Reshaping a minibinder against an HxlR-type protein

The target is an HxlR-type helix-turn-helix domain protein from Candidatus Pelagibacteraceae. The binding site is mostly helical, with greasy side chains bordered by a few charged ones.

The target sequence: MEKFNQKKSCPYSNAMELIGGKWKILIIGRIYENKKIRFNELKKTVTNISSQVLVRKLDEMRKDGLVVKIINRSQNVEYELSEFGKSAIPIIAALKKWSLGRKKEISKIVNI

The starting binder, 85 residues long: SAEELVDFFVLVADAALEAAKTESAEAAENILRFVRWFMRQALRRLDGGSEESREAARVIVRRYREFARAIRRMKREKEEEEASS

Computed backbone of the complex, before any changes:
Amino acid sequence: MEKFNQKKSCPYSNAMELIGGKWKILIIGRIYENKKIRFNELKKTVTNISSQVLVRKLDEMRKDGLVVKIINRSQNVEYELSEFGKSAIPIIAALKKWSLGRKKEISKIVNI
Amino acid sequence: SAEELVDFFVLVADAALEAAKTESAEAAENILRFVRWFMRQALRRLDGGSEESREAARVIVRRYREFARAIRRMKREKEEEEASS
């Protein structure tokens, strides 16, 4: 992420990049919405991610226990969230709801 | 910046605590594990070289401990309710 000016500003995107990259949060959401999804379909839903980056992020998330890799009888690879990975969903939903309409509320929350 | 990480972690911990109120005891345990994982990601971004980074790390760990106590209390209450039903 070289340039400062993003087309779609998101007040939490810089913090998310610092913590694990925007890719992991997006990947969690996309896997959740599809319950179980193939690699190529997941790549299509995560705008501008390369295959190499997606493979690396999924492997990191699998090692951290967030996603489960499934290989069926026809050798097709699919991904789903573990129960641990599903625990992120209500947290992400709360963060999205909070950040969509707020710019200056962060300082009030920290001070409480 | 270190201050931004502290602010974001506090926000995540508060959101997680709120989310846990309507979840099962098992889900609350998974939420606790997720916030711990999240804390580790935040601490990894802080190098230990500056006083600002070390102070931020101390604040994050303190908030995690407060969060964890609250979640464990909620989890016990949920387990008692489940056992009595």
């Amino acid at each position: 992420m070289e340039k400062f000016n993003q087309k779609k500003s998101c007040p939490y995107s810089n913090a998310m990049e610092l913590i694990g990259g925007k890719w992991k949060i997006l990947i969690i959401g996309r896997i959740y919405e599809n319950k179980k999804i193939r690699f190529n379909e997941l790549k299509k839903t995560v705008t501008n991610i390369s295959s190499q980056v997606l493979v690396r992020k999924l492997d990191e998330m699998r090692k951290d226990g967030l996603v489960v890799k499934i290989i069926n009888r026809s050798q097709n690879v699919e991904y789903e969230l573990s129960e641990f990975g599903k625990s992120a969903i209500p947290i992400i939903a709360a963060l999205k709801k909070w950040s969509l309409g707020r710019k200056k509320e962060i300082s009030k929350i920290v001070n409480i | 910046s270190a201050e931004e990480l502290v602010d974001f972690f506090v926000l995540v911990a508060d959101a997680a605590l709120e989310a846990a109120k309507t979840e099962s005891a098992e889900a609350a345990e998974n939420i606790l594990r997720f916030v711990r994982w999240f804390m580790r990601q935040a601490l990894r971004r802080l190098d230990g070289g500056s006083e600002e980074s070390r102070e931020a790390a101390r604040v994050i760990v303190r908030r995690y401990r407060e969060f964890a106590r609250a979640i464990r209390r909620m989890k016990r209450e949920k387990e008692e309710e489940e056992a009595s039903s």

The structures and binding effects here are all computed, so however plausible they look, none has been measured. Each candidate makes changes to the binder and is compared with the baseline, the best design up to that point.

What comes of V to I at position 12? The valine, in the binder's first helix, grazes target I91 and L95.

Prediction: The candidate ranks better and becomes the baseline. Isoleucine touches the same residues just as lightly, while binder L5 picks up target A15. The extra carbon may fill space a little better, though the contacts offer no clear explanation.

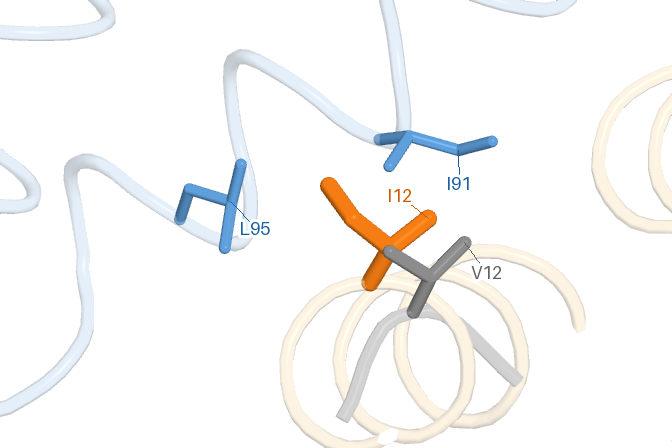
V to I at position 12 beside target I91 and L95, with the old side chain gray, the new one orange and target residues blue. Each close-up shows one of several predicted models, with close polar atoms joined by dashes; the text follows the consensus of the predictions, so the two can differ.

How about L to Y at position 5, where the leucine rests against target A15?

Prediction: This is expected to hurt, so leucine stays. Tyrosine reaches target L18 instead, while binder F8 loses target Y12 and binder A15 loses target W98. In this setting, the ring may nudge the first helix out of place.

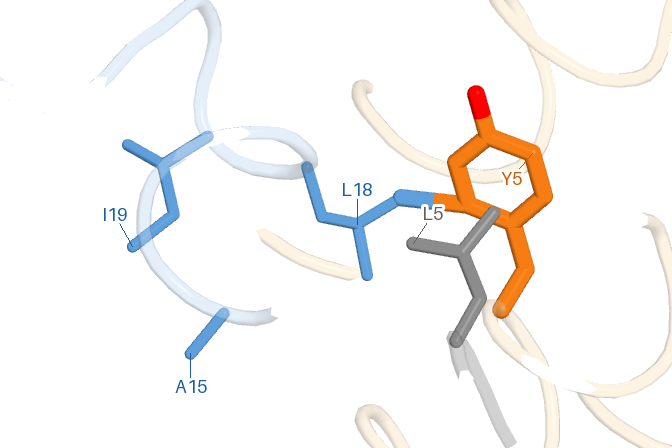
L to Y at position 5, with target A15, L18 and I19.

What happens with L to W at position 11 and E to W at position 23? Binder L11 sits among target Y12, L95, W98 and I106, while E23, in a loop, meets target P90.

Prediction: The pair ranks far worse, with no reliable binding arrangement. Tryptophan may be too large for the leucine's space, but either change could be responsible.

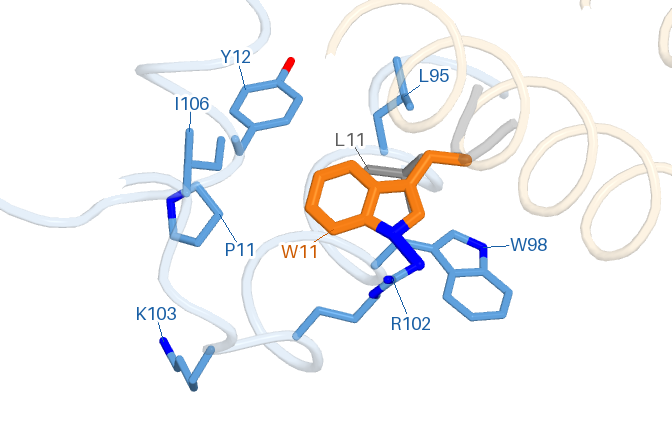
L to W at position 11, with target residues including Y12, L95, W98 and I106.

What about F to I at position 8 with L to I at position 11? Binder F8 spans target Y12, A15, M16, I19 and I109, and L11 lies against target L95, W98 and their neighbors.

Prediction: The calculation disfavors this candidate and cannot place it with confidence. Both sites stay greasy, which suggests that shape matters too. Isoleucine branches close to the backbone and cannot match a ring's reach.

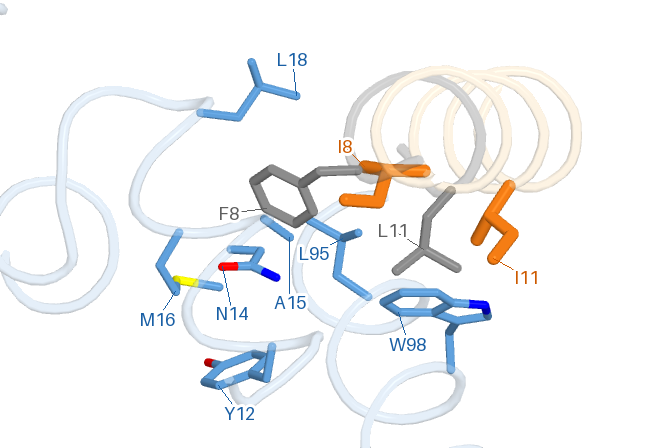
F to I at position 8 and L to I at position 11, with target residues including Y12, M16, L95 and W98.

How does L to Y at position 11 fare alongside R to A at position 33? The leucine occupies the patch around target L95 and W98, and the arginine, in the second helix, leans on target F84.

Prediction: These changes are expected to hurt badly, and the docking becomes uncertain. Tyrosine may fit the patch poorly, or the shortened residue 33 may leave target F84 uncovered.

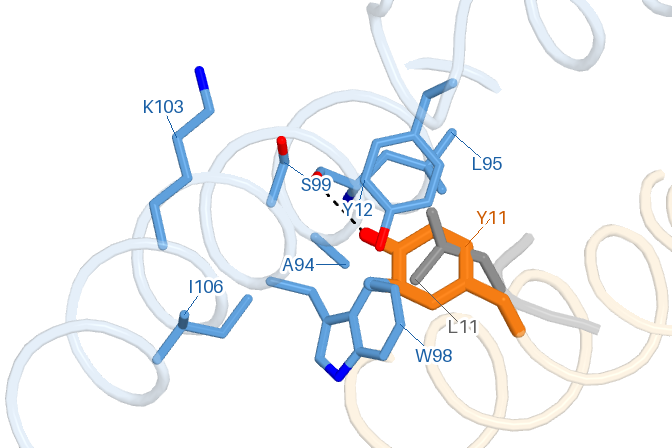
L to Y at position 11, with target residues including L95, W98 and I106.

What follows from A to L at position 42 and R to D at position 45? Both are in the second helix. A42 brushes target I19, while R45 contacts target L18 and I19 and hydrogen bonds to the L18 backbone.

Prediction: The pair is predicted to stabilize the complex and is carried forward. D45 hydrogen bonds to the backbone of target G20 and G21, and L42 lightly touches target I19 and G21. Binder F34 gains target I25 and I28, and F8 gains target K22, though the first helix gives up target Y12 and A15. Aspartate suits exposed backbone NH groups at the start of a helix, which may explain the gain, but the two changes cannot be separated.

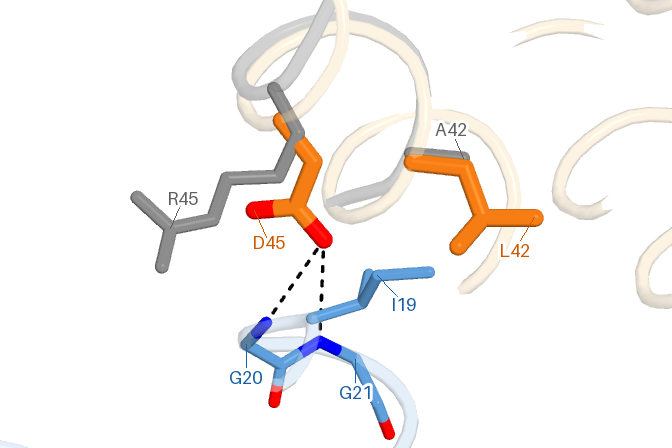
R to D at position 45 and A to L at position 42 near target I19, G20 and G21, with the old binder laid onto the new pose.

What about N to T at position 30 with W to V at position 37? Binder N30 skims target F84 and S87. W37 lies against target K24, D64 and L66 and hydrogen bonds to D64.

Prediction: This ranks far worse, and no dependable complex emerges. Valine has neither the broad face nor the ring NH of tryptophan, making it the likelier culprit, although threonine may contribute.

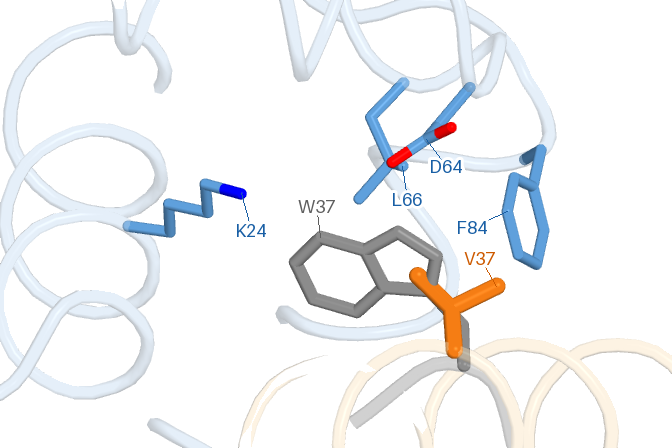
W to V at position 37, laid onto the baseline pose, with target K24, D64, L66 and F84.

How do A to L at position 19 and W to Y at position 37 fare? Binder A19 sits against target P90, and W37 supplies the hydrogen bond to target D64.

Prediction: The calculation strongly disfavors them and leaves the binder's position unresolved. Tyrosine is aromatic and can donate a hydrogen bond, but with different geometry. Leucine could also crowd the target's proline.

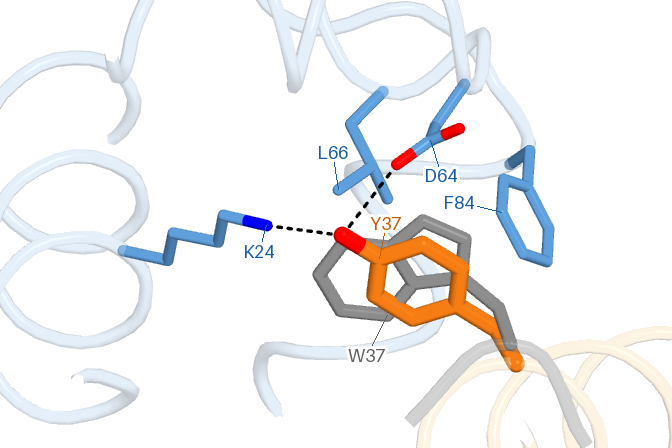
W to Y at position 37, with target K24, D64, L66 and F84.

What if L to I at position 11 accompanies W to V at position 37? In this baseline, L11 touches target L95 and W98, while W37 covers target K24, D64 and L66.

Prediction: A large destabilization is predicted, again without a trustworthy structure. Disturbing a contact on each helix probably leaves too little to hold the binder in place.

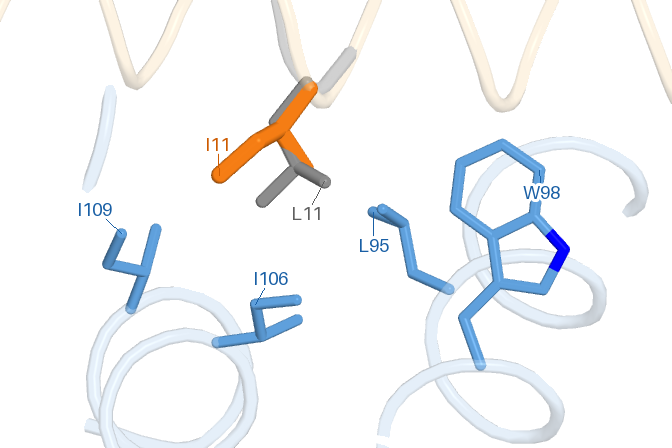
L to I at position 11, laid onto the baseline pose, with target L95, W98, I106 and I109.

What comes of L to Y at position 5 together with E to Q at position 23? Binder L5 now rests on target I19, and E23 just reaches target P90.

Prediction: The candidate is favored and becomes the baseline. Y5 contacts target M16 as well as I19, Q23 settles against target P90, and binder F8 gains target G21. A neutral amide may suit the proline better than a charge does. Tyrosine alone ranked worse earlier, so either glutamine outweighs its cost or the newer baseline accommodates it better.

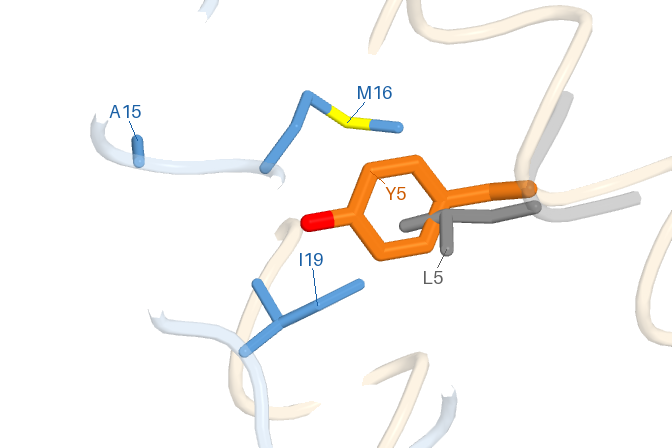
L to Y at position 5, with target A15, M16 and I19.

How about A to I at position 15 and L to F at position 42? Binder A15 nestles against target L95 and W98, and L42 grazes target G21.

Prediction: The pair is expected to hurt considerably. The binder shifts, with I15 meeting target I91, A94 and L95 and F42 meeting target I19. Binder E4 and Y5 find new partners, but F8 loses target G21 and K22, and L11 loses target I109. Bulk at the close-fitting position 15 may be prying the helix from its seat, though neither change is isolated.

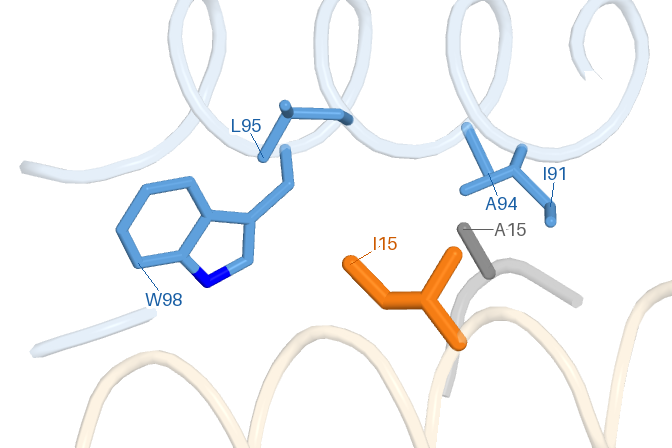
A to I at position 15, with target I91, A94, L95 and W98.

What happens with F to I at position 34 and Q to W at position 41? Binder F34 sits among target I25, I28, L66, A88 and I91, and Q41 hydrogen bonds to target K24.

Prediction: This candidate ranks far worse. I34 adds target F84 but no longer reaches I25 or I28. W41 lies against target I19 and G20, giving up the hydrogen bond. Binder L11, Q23 and F38 also lose contacts. An underfilled pocket and a missing polar link could both contribute.

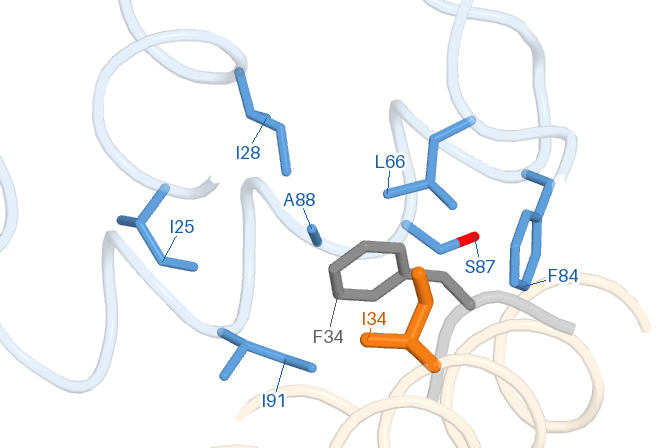
F to I at position 34, with target residues including I25, I28, L66 and I91.

What about R to Q at position 33 with L to W at position 42? The arginine lies along target F84, and the leucine has slight contact with target G21.

Prediction: The ranking is about the same, and the baseline stands. Q33 only brushes target F84, W42 covers target G21 and K22, and binder F8 loses G21. Gains and losses may cancel, but there is evidently modelled room for a large ring at position 42.

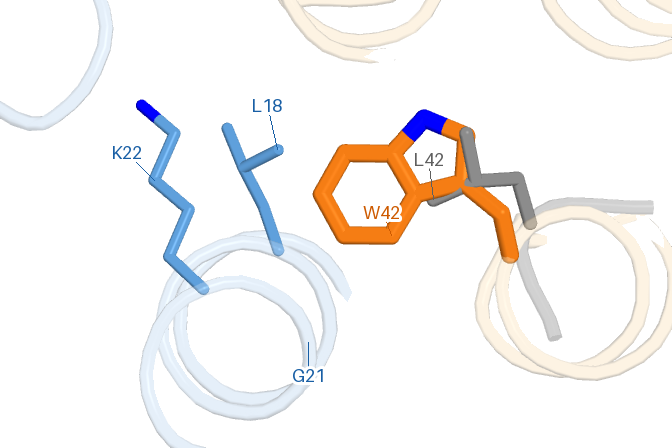
L to W at position 42, with target L18, G21 and K22.

How do A to V at position 19 and F to Y at position 34 fare? Binder A19 faces target P90, and F34 fills the pocket lined by target I25, I28 and L66.

Prediction: They are strongly disfavored, with no convincing placement of the binder. Burying a hydroxyl among hydrocarbons is usually costly, and valine may be too bulky beside the proline. Either could account for the result.

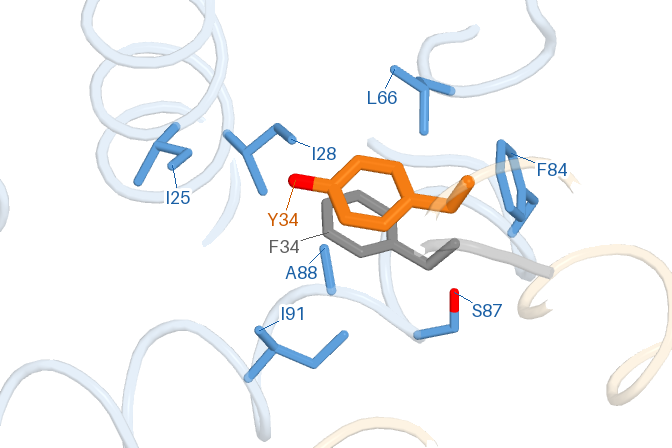
F to Y at position 34, with target residues including I25, I28, L66 and A88.

What does L to P at position 11 do alone? The leucine currently contacts target L95, W98, I106 and I109.

Prediction: Proline is predicted to destabilize the complex. It retains only faint contact with target L95, W98 and I106, and binder Q23 loses target P90. Proline strains helices and, like the other replacements here, probably fails to reproduce leucine's fit.

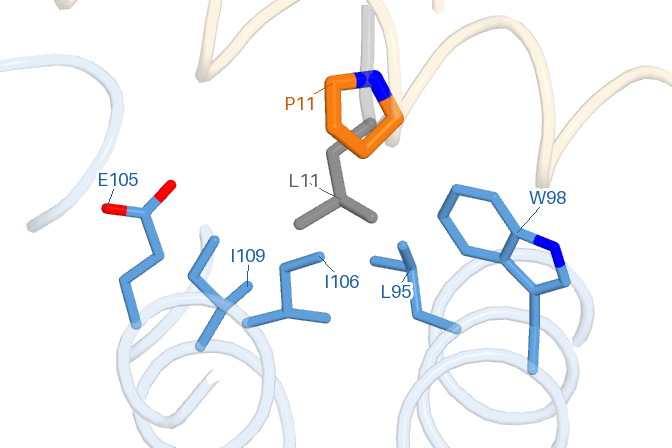
L to P at position 11, with target residues including L95, W98, I106 and I109.

What about N to L at position 30, where the asparagine just touches target S87?

Prediction: The ranking is essentially unchanged, so the change is not kept. Leucine skims target E83, F84 and S87, while binder I31 loses target I91. Such glancing contacts probably bury too little surface to matter.

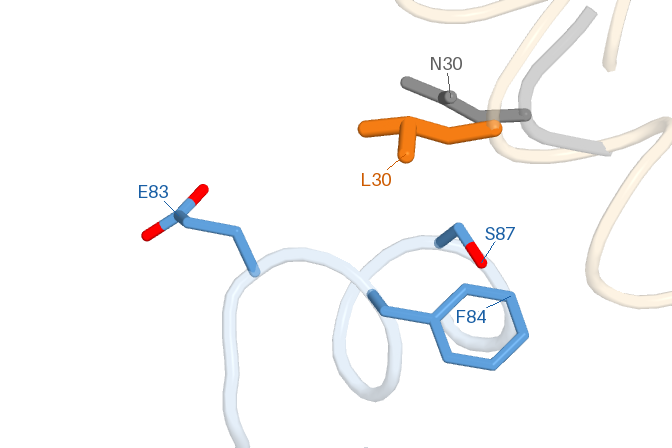
N to L at position 30, with target E83, F84 and S87.

What follows from S to I at position 1 and D to M at position 45? The serine at the binder's tip brushes target M16, and the aspartate hydrogen bonds to the backbone of target G20.

Prediction: The pair ranks worse. I1 reaches target C10 and Y12, and M45 contacts target E17 without the hydrogen bond. Binder Y5 and F8 gain target L18, and N30 gains a backbone hydrogen bond with target S87, but F8 and F38 lose target G21 and L11 loses target I109. Losing the aspartate's anchor is a plausible cause, though untested alone.

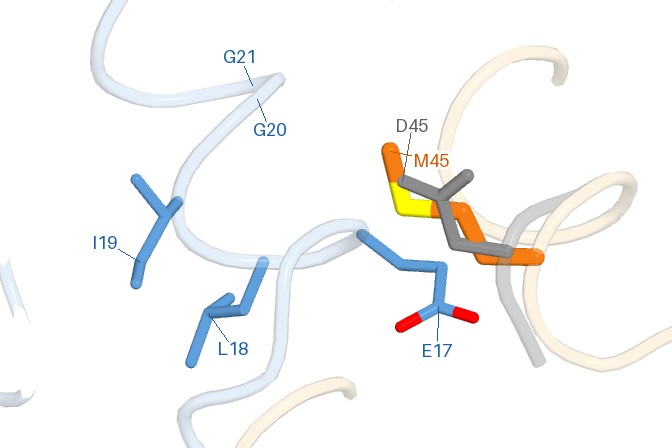
D to M at position 45, with target E17, L18, I19, G20 and G21.

How about A to L at position 16 with V to A at position 35? Both face target I91, the alanine closely and the valine lightly.

Prediction: This is expected to hurt a great deal, and the model cannot settle on a complex. Leucine may collide with target I91, while trimming the valine may loosen the binder's own core.

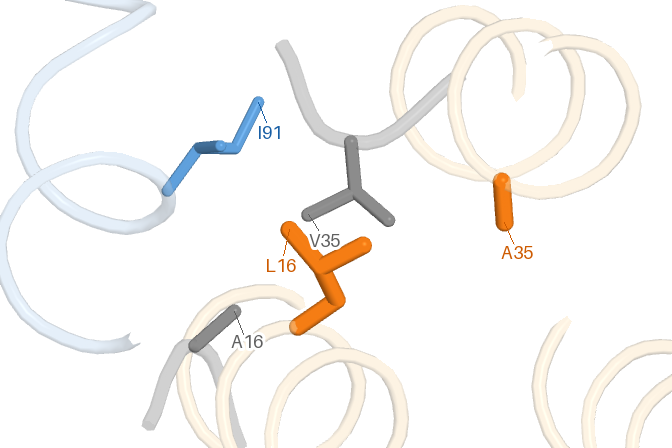
A to L at position 16 and V to A at position 35, with target I91.

What comes of A to V at position 28 combined with N to L at position 30? Binder A28, in the second helix, has no lasting contact with the target, and N30 grazes target S87.

Prediction: The calculation favors this candidate, and it is kept. L30 again skims target E83, F84 and S87, binder I31 again loses target I91, and V28 makes no consistent contact. Since L30 alone made no real difference on the same baseline, the gain points to valine, at least alongside L30. The contacts do not explain it, though firmer packing within the binder is possible.

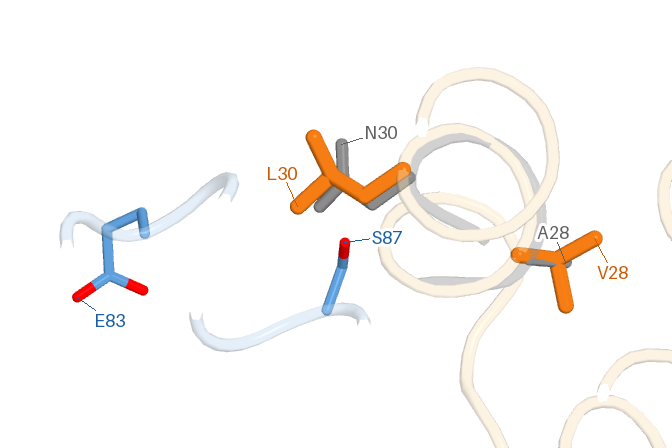
N to L at position 30 and A to V at position 28, with target E83 and S87.

That candidate is the best overall, ranking far better than the start with a confidently predicted interface. It carries Y5, I12, Q23, V28, L30, L42 and D45.

The final sequence: SAEEYVDFFVLIADAALEAAKTQSAEAVELILRFVRWFMRQLLRDLDGGSEESREAARVIVRRYREFARAIRRMKREKEEEEASS

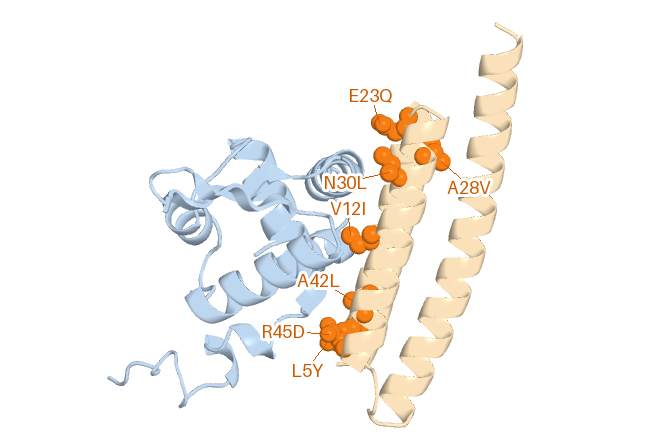
The final complex, with the target pale blue, the binder pale orange and side chains that differ from the start as orange spheres.

For this target, the predictions favor a closely fitted greasy surface across two binder helices. On the first, F8 covers target I19, G21, K22 and I109, and L11 fits against target L95, W98, I106 and I109. Small alanines at binder positions 15, 16 and 19 appear to let that helix lie close to the target's stretch from P90 to W98. On the second helix, F34 fills the pocket around target I25, I28 and L66, F38 covers target G21 and I25, and W37 combines a broad ring with a hydrogen bond to target D64.

Around that core, the predictions favor designs with binder Q41 bonding to target K24, an aspartate at 45 near the target's glycine backbone, and a glutamine at 23 beside target P90. Binder positions 30 and 42 look more forgiving, and the value of tyrosine at 5 may depend on its context.

The calculations argue against replacing binder F8, L11, F34 or W37, even with similar residues, and against enlarging the close-fitting alanines. Most of that evidence comes from paired changes, so it is firmer about the overall pattern than about any single position.